# Editing a nanobody against a DUF5655 protein

The target was a DUF5655 domain-containing protein from unclassified Candidatus Peregrinibacteria.

Target sequence: MILICRSILKKELNPLKDYFSMEVVIESILKAQKGLGEEIKGSPMKNSKLVKVYLTGKRCAVRVVHLLLVNKNHWIPLVLRLKKDKQVGENISIHNPAFKKLLEKNIDLVLEDLKNGDYKSLSLL

Its site combined a helical stretch from Glu104 to Lys115, a loop from Ser43 to Lys46, and Leu69 on a strand. Along the helix, hydrophobic Ile107, Leu111 and Leu114 lay among charged residues, including Asp108 and Glu112. The binder was a 115-residue nanobody, numbered here sequentially rather than by an antibody scheme.

Starting design: QVQLQESGGGLVQAGGSLRLSCAVSGITYSYYLMYWYRQAPGKQRELVAIIRNDGNTKYADSAKGRFTISRDNTKNTVYLQMDNLKPEDTAVYYCNAYYDLVNYWGQGTQVTVSS

Predicted starting complex, target first:
């Protein structure tokens, strides 16, 4: 199950709509499920993981970070950036202050959306 | 076990001030959203203020400019500073934590503002 939070749609997906579609988000999750993602530290809750995935496409390279709710196998996009983004996209690491600040803000927005039911659900097949 | 304990309520005259506290215990992760709600007799519970983990705050229109939410992470305590109180602020004030995908509620503290 993929949960697209309203805040993530507005802040992360919509600004990049000209570069990639929901298919890229789905591909990144499928890649992570095959073990081709990297777990990063800083998960906000019990039984959850932060997973980053690098995608190289014909038009551009993209970087995606997901929150995985392990018990339900729910995948929640948190951060989407082009590799060429100078503050974040070139360095997706908790040691990059710009990334860490963005990650913490987006986690808060996702938690708020989850509390309020402000998300769309998509099935993984 | 997560527990929330409100304190600082009481009787105050209009124009006065109160500071509410909410002590949070039993948490192991630092990520939780904190809310103040209030409920007057016969009314629905209403949101007063939100504080996020990044320190960002939001207020209901009725609270803007008079109330200030803050948190002290060293004490795991959230505060509501209420200034220029009005009789319509009379209510039971509840703190609420959203933690590990669960809502936790305190028992509430009574605030009474006399004219």
């Amino acid at each position: 199950m993929i949960l697209i939070c309203r805040s993530i749609l507005k802040k992360e997906l919509n600004p990049l709509k000209d570069y990639f579609s929901m298919e890229v988000v789905i591909e990144s999750i499928l890649k992570a499920q095959k073990g081709l993602g990297e777990e990063i530290k800083g998960s906000p809750m019990k039984n959850s993981k932060l997973v980053k995935v690098y995608l190289t496409g014909k038009r551009c390279a993209v970087r995606v970070v997901h929150l995985l709710l392990v018990n339900k196998n729910h995948w929640i996009p948190l951060v989407l950036r082009l590799k060429k983004d100078k503050q974040v996209g070139e360095n997706i690491s908790i040691h990059n202050p710009a990334f860490k600040k963005l990650l913490e803000k987006n986690i808060d927005l996702v938690l708020e959306d989850l509390k309020n039911g402000d998300y769309k659900s998509l099935s993984l097949l | 076990q997560v527990q929330l304990q409100e304190s600082g309520g009481g009787l105050v005259q209009a124009g006065g001030s109160l500071r509410l506290s909410c002590a949070v215990s039993g948490i192991t992760y630092s990520y939780y959203l904190m809310y103040w709600y209030r409920q007057a007799p016969g009314k629905q519970r209403e949101l007063v203020a939100i504080i996020r983990n990044d320190g960002n705050t939001k207020y209901a229109d009725s609270a803007k400019g008079r109330f200030t939410i803050s948190r002290d992470n060293t004490k795991n305590t959230v505060y509501l500073q209420m200034d220029n109180l009005k009789p319509e602020d009379t209510a039971v004030y509840y703190c609420n934590a959203y933690y590990d995908l669960v809502n936790y509620w305190g028992q509430g503290t009574q605030v009474t503002v006399s004219s």

All structures and effects on binding described here were computed, not measured.

## The edges of the site

The first step paired I50Y in CDR2 with L101I in CDR3 and was predicted to weaken binding. Binder Ile50 had only grazed target Glu112, while binder Leu101 had rested against target Met45 and Leu69. The variant could not be placed reliably, so its contacts offered no explanation, and the starting design was kept.

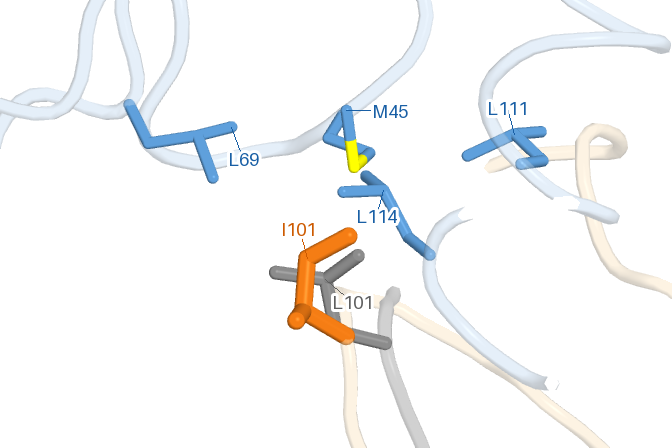
L101I near target Met45 and Leu69, with the old side chain in gray, the new one in orange and target residues in blue. These views use one predicted model apiece and draw its polar contacts as dashes; the text follows the consensus of the predictions, so the two can differ.

## The aromatic residues of CDR1 and CDR3

With Y31F and Y98F, predicted affinity fell sharply. Binder Tyr31 had lain against target Pro44 and Ile107, and binder Tyr98 against target Leu111, Leu114 and Lys115. Although each edit removed only a hydroxyl, no dependable complex emerged. At least one of these polar tips may have mattered.

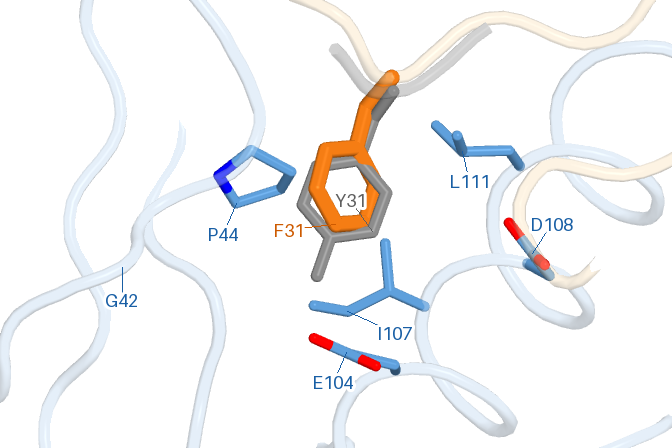
Y31F beside target Pro44, Ile107 and Asp108.

Combining Y31A with Y35Q gave a far poorer predicted binder than the start. These edits removed the ring that met target Pro44 and Ile107 and the ring that met target Lys115. The binder's placement became uncertain, plausibly through lost packing surface, though neither edit could be blamed alone.

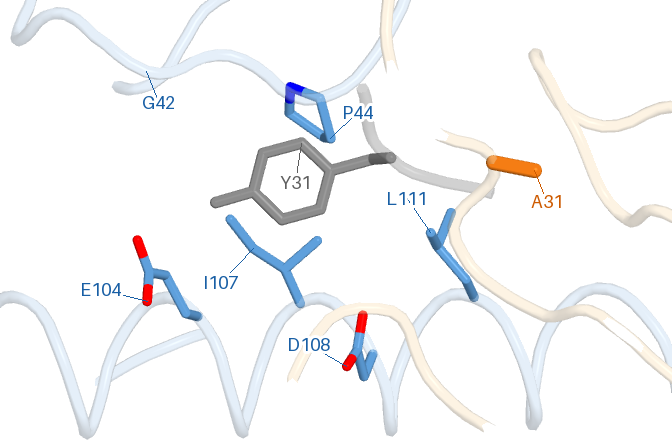
Y31A laid onto the earlier design's pose, near target Pro44 and Ile107.

Y31W alone was predicted to strengthen binding. Like the tyrosine, binder Trp31 touched target Pro44 and Ile107, but it also reached target Glu104 and hydrogen-bonded to target Asp108. An indole offers a broad face and an NH donor, which probably suited this hydrophobic patch bordered by acids. This variant became the best design so far.

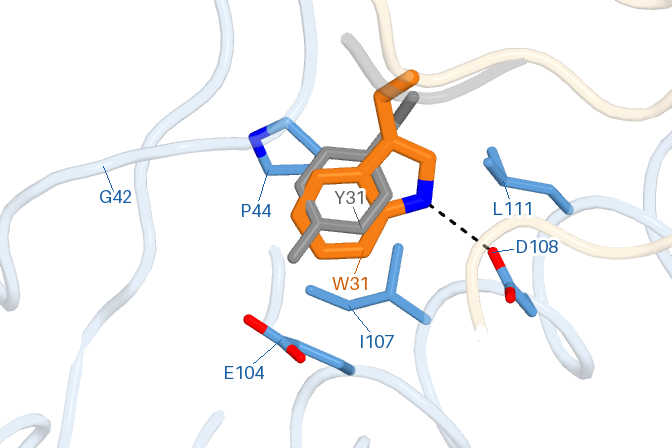
Y31W among target Pro44, Glu104, Ile107 and Asp108.

Made on that Trp31 design, Y29I was predicted to be deleterious. Binder Tyr29 had covered target Pro44, Met45 and Lys46, whereas isoleucine found no consistent contact and the nanobody sat differently. A shorter, branched side chain apparently could not replace the ring along this loop, so Tyr29 stayed.

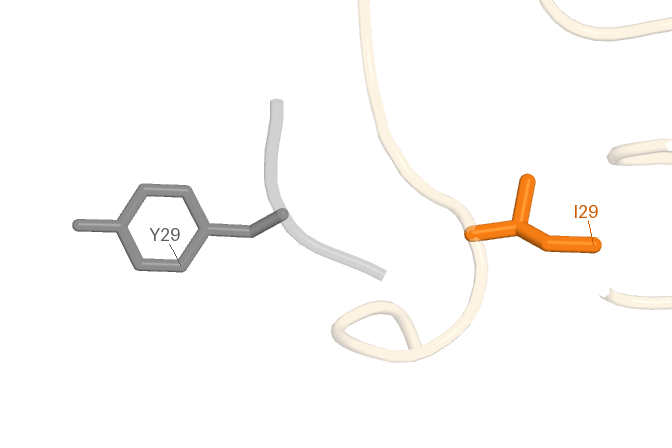
Y29I with the old binder laid onto the new pose, where no target residue was near enough to draw.

The next step, Y35L, lowered predicted affinity. Leucine still leaned on target Lys115, as tyrosine had. Elsewhere, target Asp108 exchanged packing with binder Leu33 for packing with binder Trp31, and binder Lys58 gained a salt bridge to target Glu112. These contacts did not readily explain the decline, and the edit was dropped.

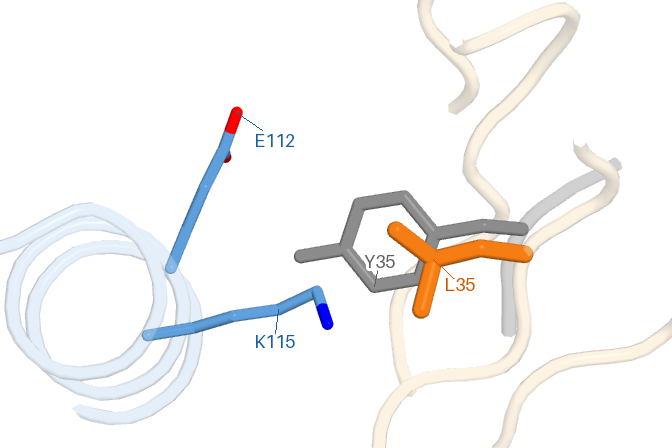
Y35L next to target Glu112 and Lys115.

## CDR2, the acidic helix face and the neighboring loop

R52H was predicted to be beneficial. Binder Arg52 had pressed against target Asp108 and formed a salt bridge with target Glu112. Histidine kept the packing and replaced the bridge with a hydrogen bond. Around it, binder Trp31 settled against target Asp108, binder Lys58 paired with target Glu112, and binder Tyr98 regained contact with target Leu114. The compact, polar ring may have let its neighbors fit better, and His52 joined Trp31 in the best design so far.

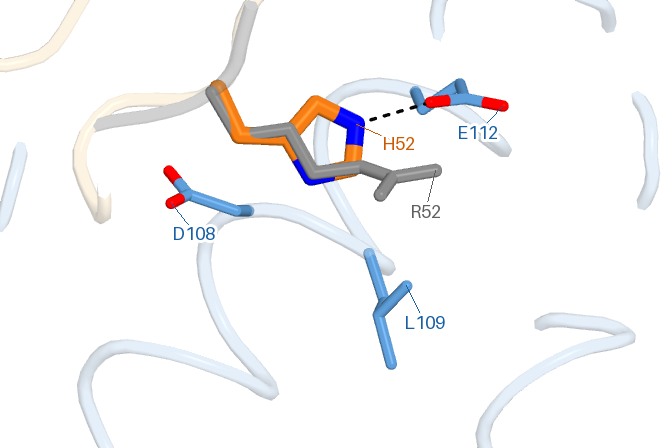
R52H facing target Asp108, Leu109 and Glu112.

I50V was predicted to be neutral. Both isoleucine and valine merely brushed target Glu112, so removing a methyl group presumably cost little. The binder kept Ile50.

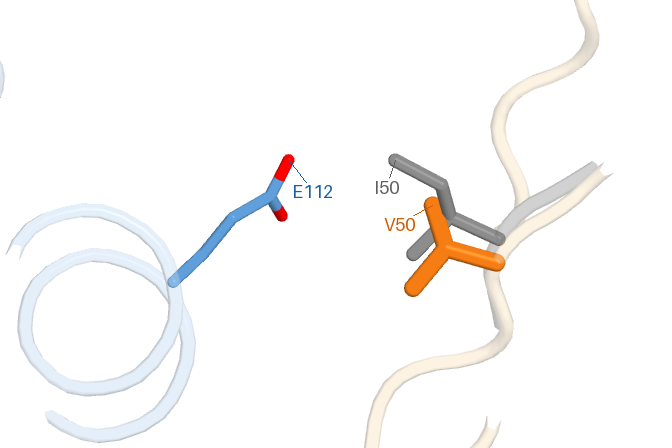
I50V beside target Glu112.

Together, Y29T and H52S were predicted to weaken binding greatly. Binder Thr29 only skimmed target Pro44, where tyrosine had stretched along the loop. Binder Ser52 still touched target Asp108 but lacked histidine's hydrogen bond to target Glu112. Binder Asn53 and Tyr98 also lost contacts with the helix, although binder Asp100 gained packing against target Met45. Both new side chains may have been too short, but their effects could not be separated.

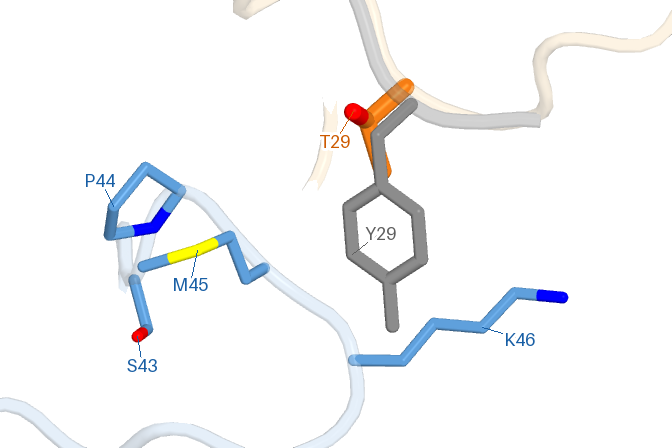
Y29T alongside the target loop from Ser43 to Lys46.

When N53R was combined with D100N, predicted affinity rose. Binder Arg53 kept the backbone hydrogen bond to target Asp108 but gave up asparagine's packing and side-chain hydrogen bond there. In CDR3, Asp100 had by now only faint contact with target Met45 and Lys46, whereas Asn100 lay against that lysine and hydrogen-bonded to its backbone.

The gain might have come from this closer hold on the loop, or from a more positive binder facing the acidic part of the helix. Neither edit was tested alone, and both were carried into the best design so far.

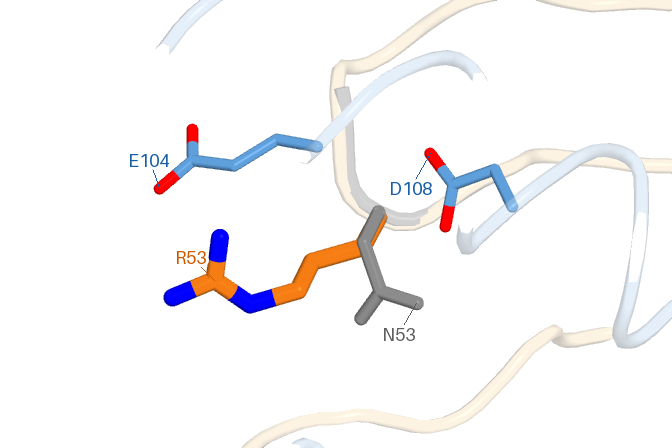
N53R near target Glu104 and Asp108.

On this background, H52R produced a much poorer predicted binder. Arginine still touched target Asp108 and turned the hydrogen bond with target Glu112 back into a salt bridge, but binder Asp54 lost the salt bridge it had acquired with target Lys105. Histidine had now come out ahead in both directions, suggesting that fit mattered more than charge here, and it was retained.

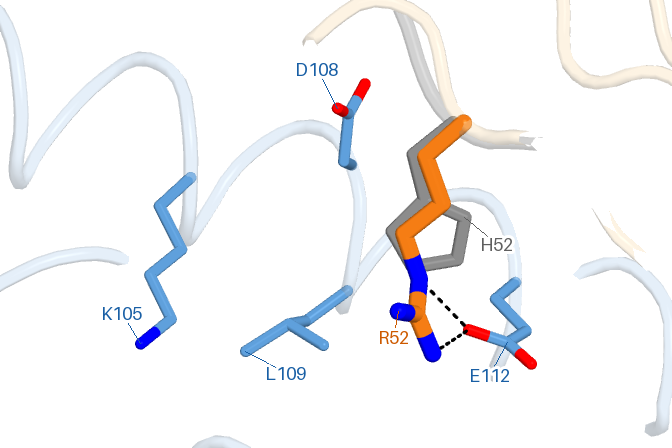
H52R with target Lys105, Asp108 and Glu112.

The step joining D54S and Y98G was predicted to be strongly deleterious. Binder Asp54 had paired with target Lys105 and made a backbone hydrogen bond to target Asp108, despite their like charges. Serine removed the charge, while glycine removed the ring covering target Leu111, Leu114 and Lys115. No trustworthy binding orientation remained, and either loss could have been responsible.

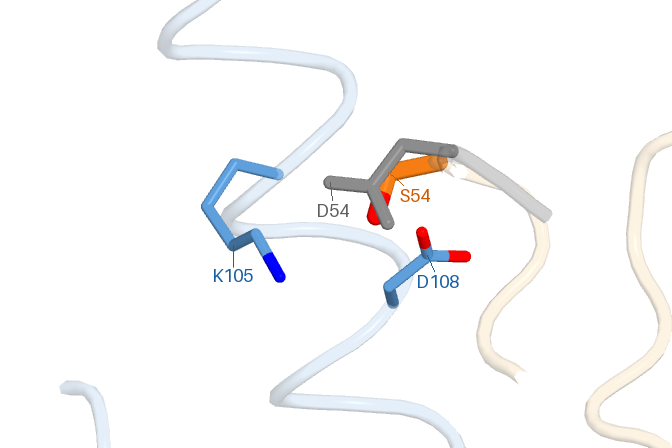
D54S laid onto the earlier design's pose, by target Lys105 and Asp108.

## The hydrophobic surface between loop and helix

Y29F with W31A sent predicted affinity far below that of the best design so far. Binder Tyr29 had lined the target loop, and binder Trp31 had spanned target Pro44, Glu104, Ile107, Asp108 and Leu111. The new contacts could not be determined. Losing the indole seemed the likelier cause, though the missing hydroxyl at position 29 was not tested separately.

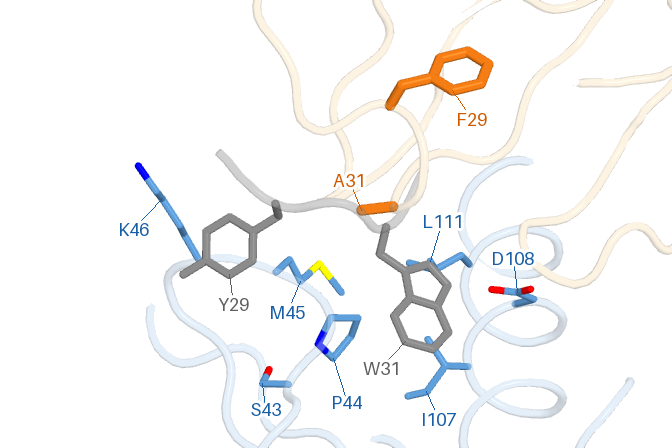
W31A and Y29F near target Pro44, Met45, Lys46, Ile107 and Asp108.

K58Y and L101I together made a poorer predicted binder. Binder Tyr58 found no lasting partner in place of lysine's salt bridge to target Glu112. Binder Ile101 kept leucine's contact with target Met45 but no longer reached target Leu69. The lost charge, the shifted branch point or both may have contributed, and neither edit was kept.

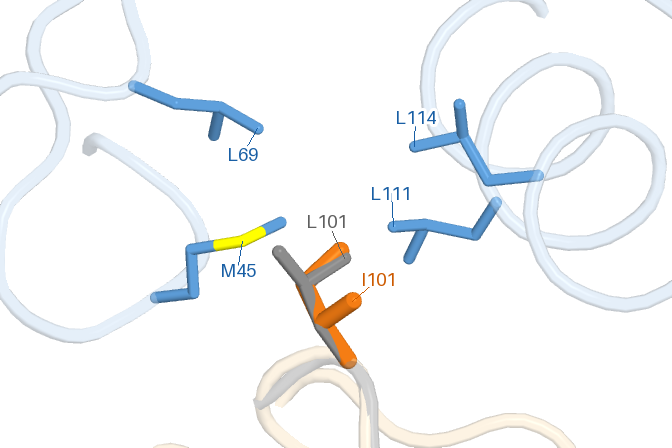
L101I with target Met45, Leu69, Leu111 and Leu114.

L33F was predicted to weaken binding severely. Phenylalanine touched target Asp108, Leu111 and Glu112, just as leucine had, and binder Tyr98 gained a hydrogen bond to the backbone of target Lys115. In CDR2, however, His52 lost its packing against target Asp108, Arg53 its backbone hydrogen bond to that residue, and Asp54 its salt bridge to target Lys105. The bulkier ring may have wedged CDR2 away from the helix.

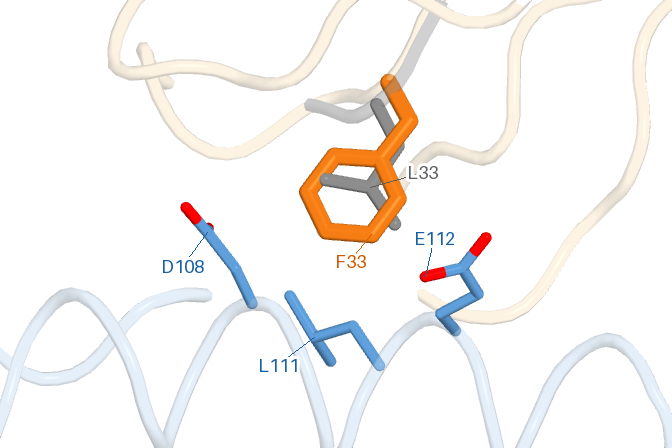
L33F against target Asp108, Leu111 and Glu112.

After W31G and N100K, predicted affinity dropped steeply. Glycine removed the indole that had linked the target's loop and helix. Lysine put a positive charge where binder Asn100 had engaged target Lys46, possibly causing repulsion. The modelled complex was too uncertain to distinguish these explanations.

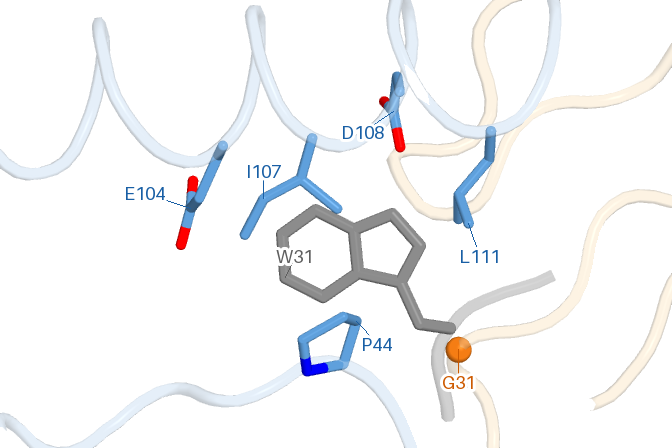
W31G near target Pro44, Ile107, Asp108 and Leu111.

## The whole interface

The best design overall carried Y31W, R52H, N53R and D100N. It was a far better predicted binder than the start, and its interface was modelled with confidence.

Final design: QVQLQESGGGLVQAGGSLRLSCAVSGITYSWYLMYWYRQAPGKQRELVAIIHRDGNTKYADSAKGRFTISRDNTKNTVYLQMDNLKPEDTAVYYCNAYYNLVNYWGQGTQVTVSS

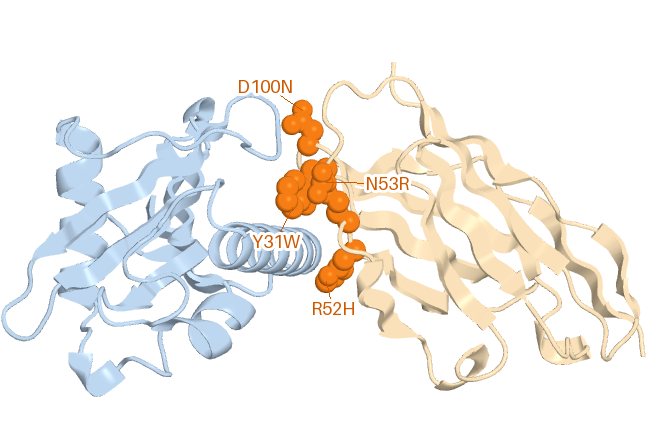
The final complex, with the target in pale blue, the binder in pale orange and side chains that differ from the start as orange spheres.

The predictions favored aromatic side chains over the target's loop and helix. Binder Trp31 bridged the two, with binder Tyr29 along the loop and binder Tyr35 and Tyr98 near target Lys115. Leucine suited binder position 33 better than phenylalanine, and binder Leu101 reached both target Met45 and Leu69.

Around that packing, the favored design offered polar partners. In CDR2, His52 and Lys58 met target Glu112, the backbone at positions 53 and 54 met target Asp108, and Asp54 paired with target Lys105. In CDR3, Asn100 hydrogen-bonded to the target loop, and Asn96 and Asn103 to target Lys115.

The predictions argued against aliphatic replacements at binder positions 29 and 35, extra bulk at 33, and arginine at 52 despite its salt bridge. They also disfavored every variant with a smaller side chain at 31 or 98, although those edits always came paired with another.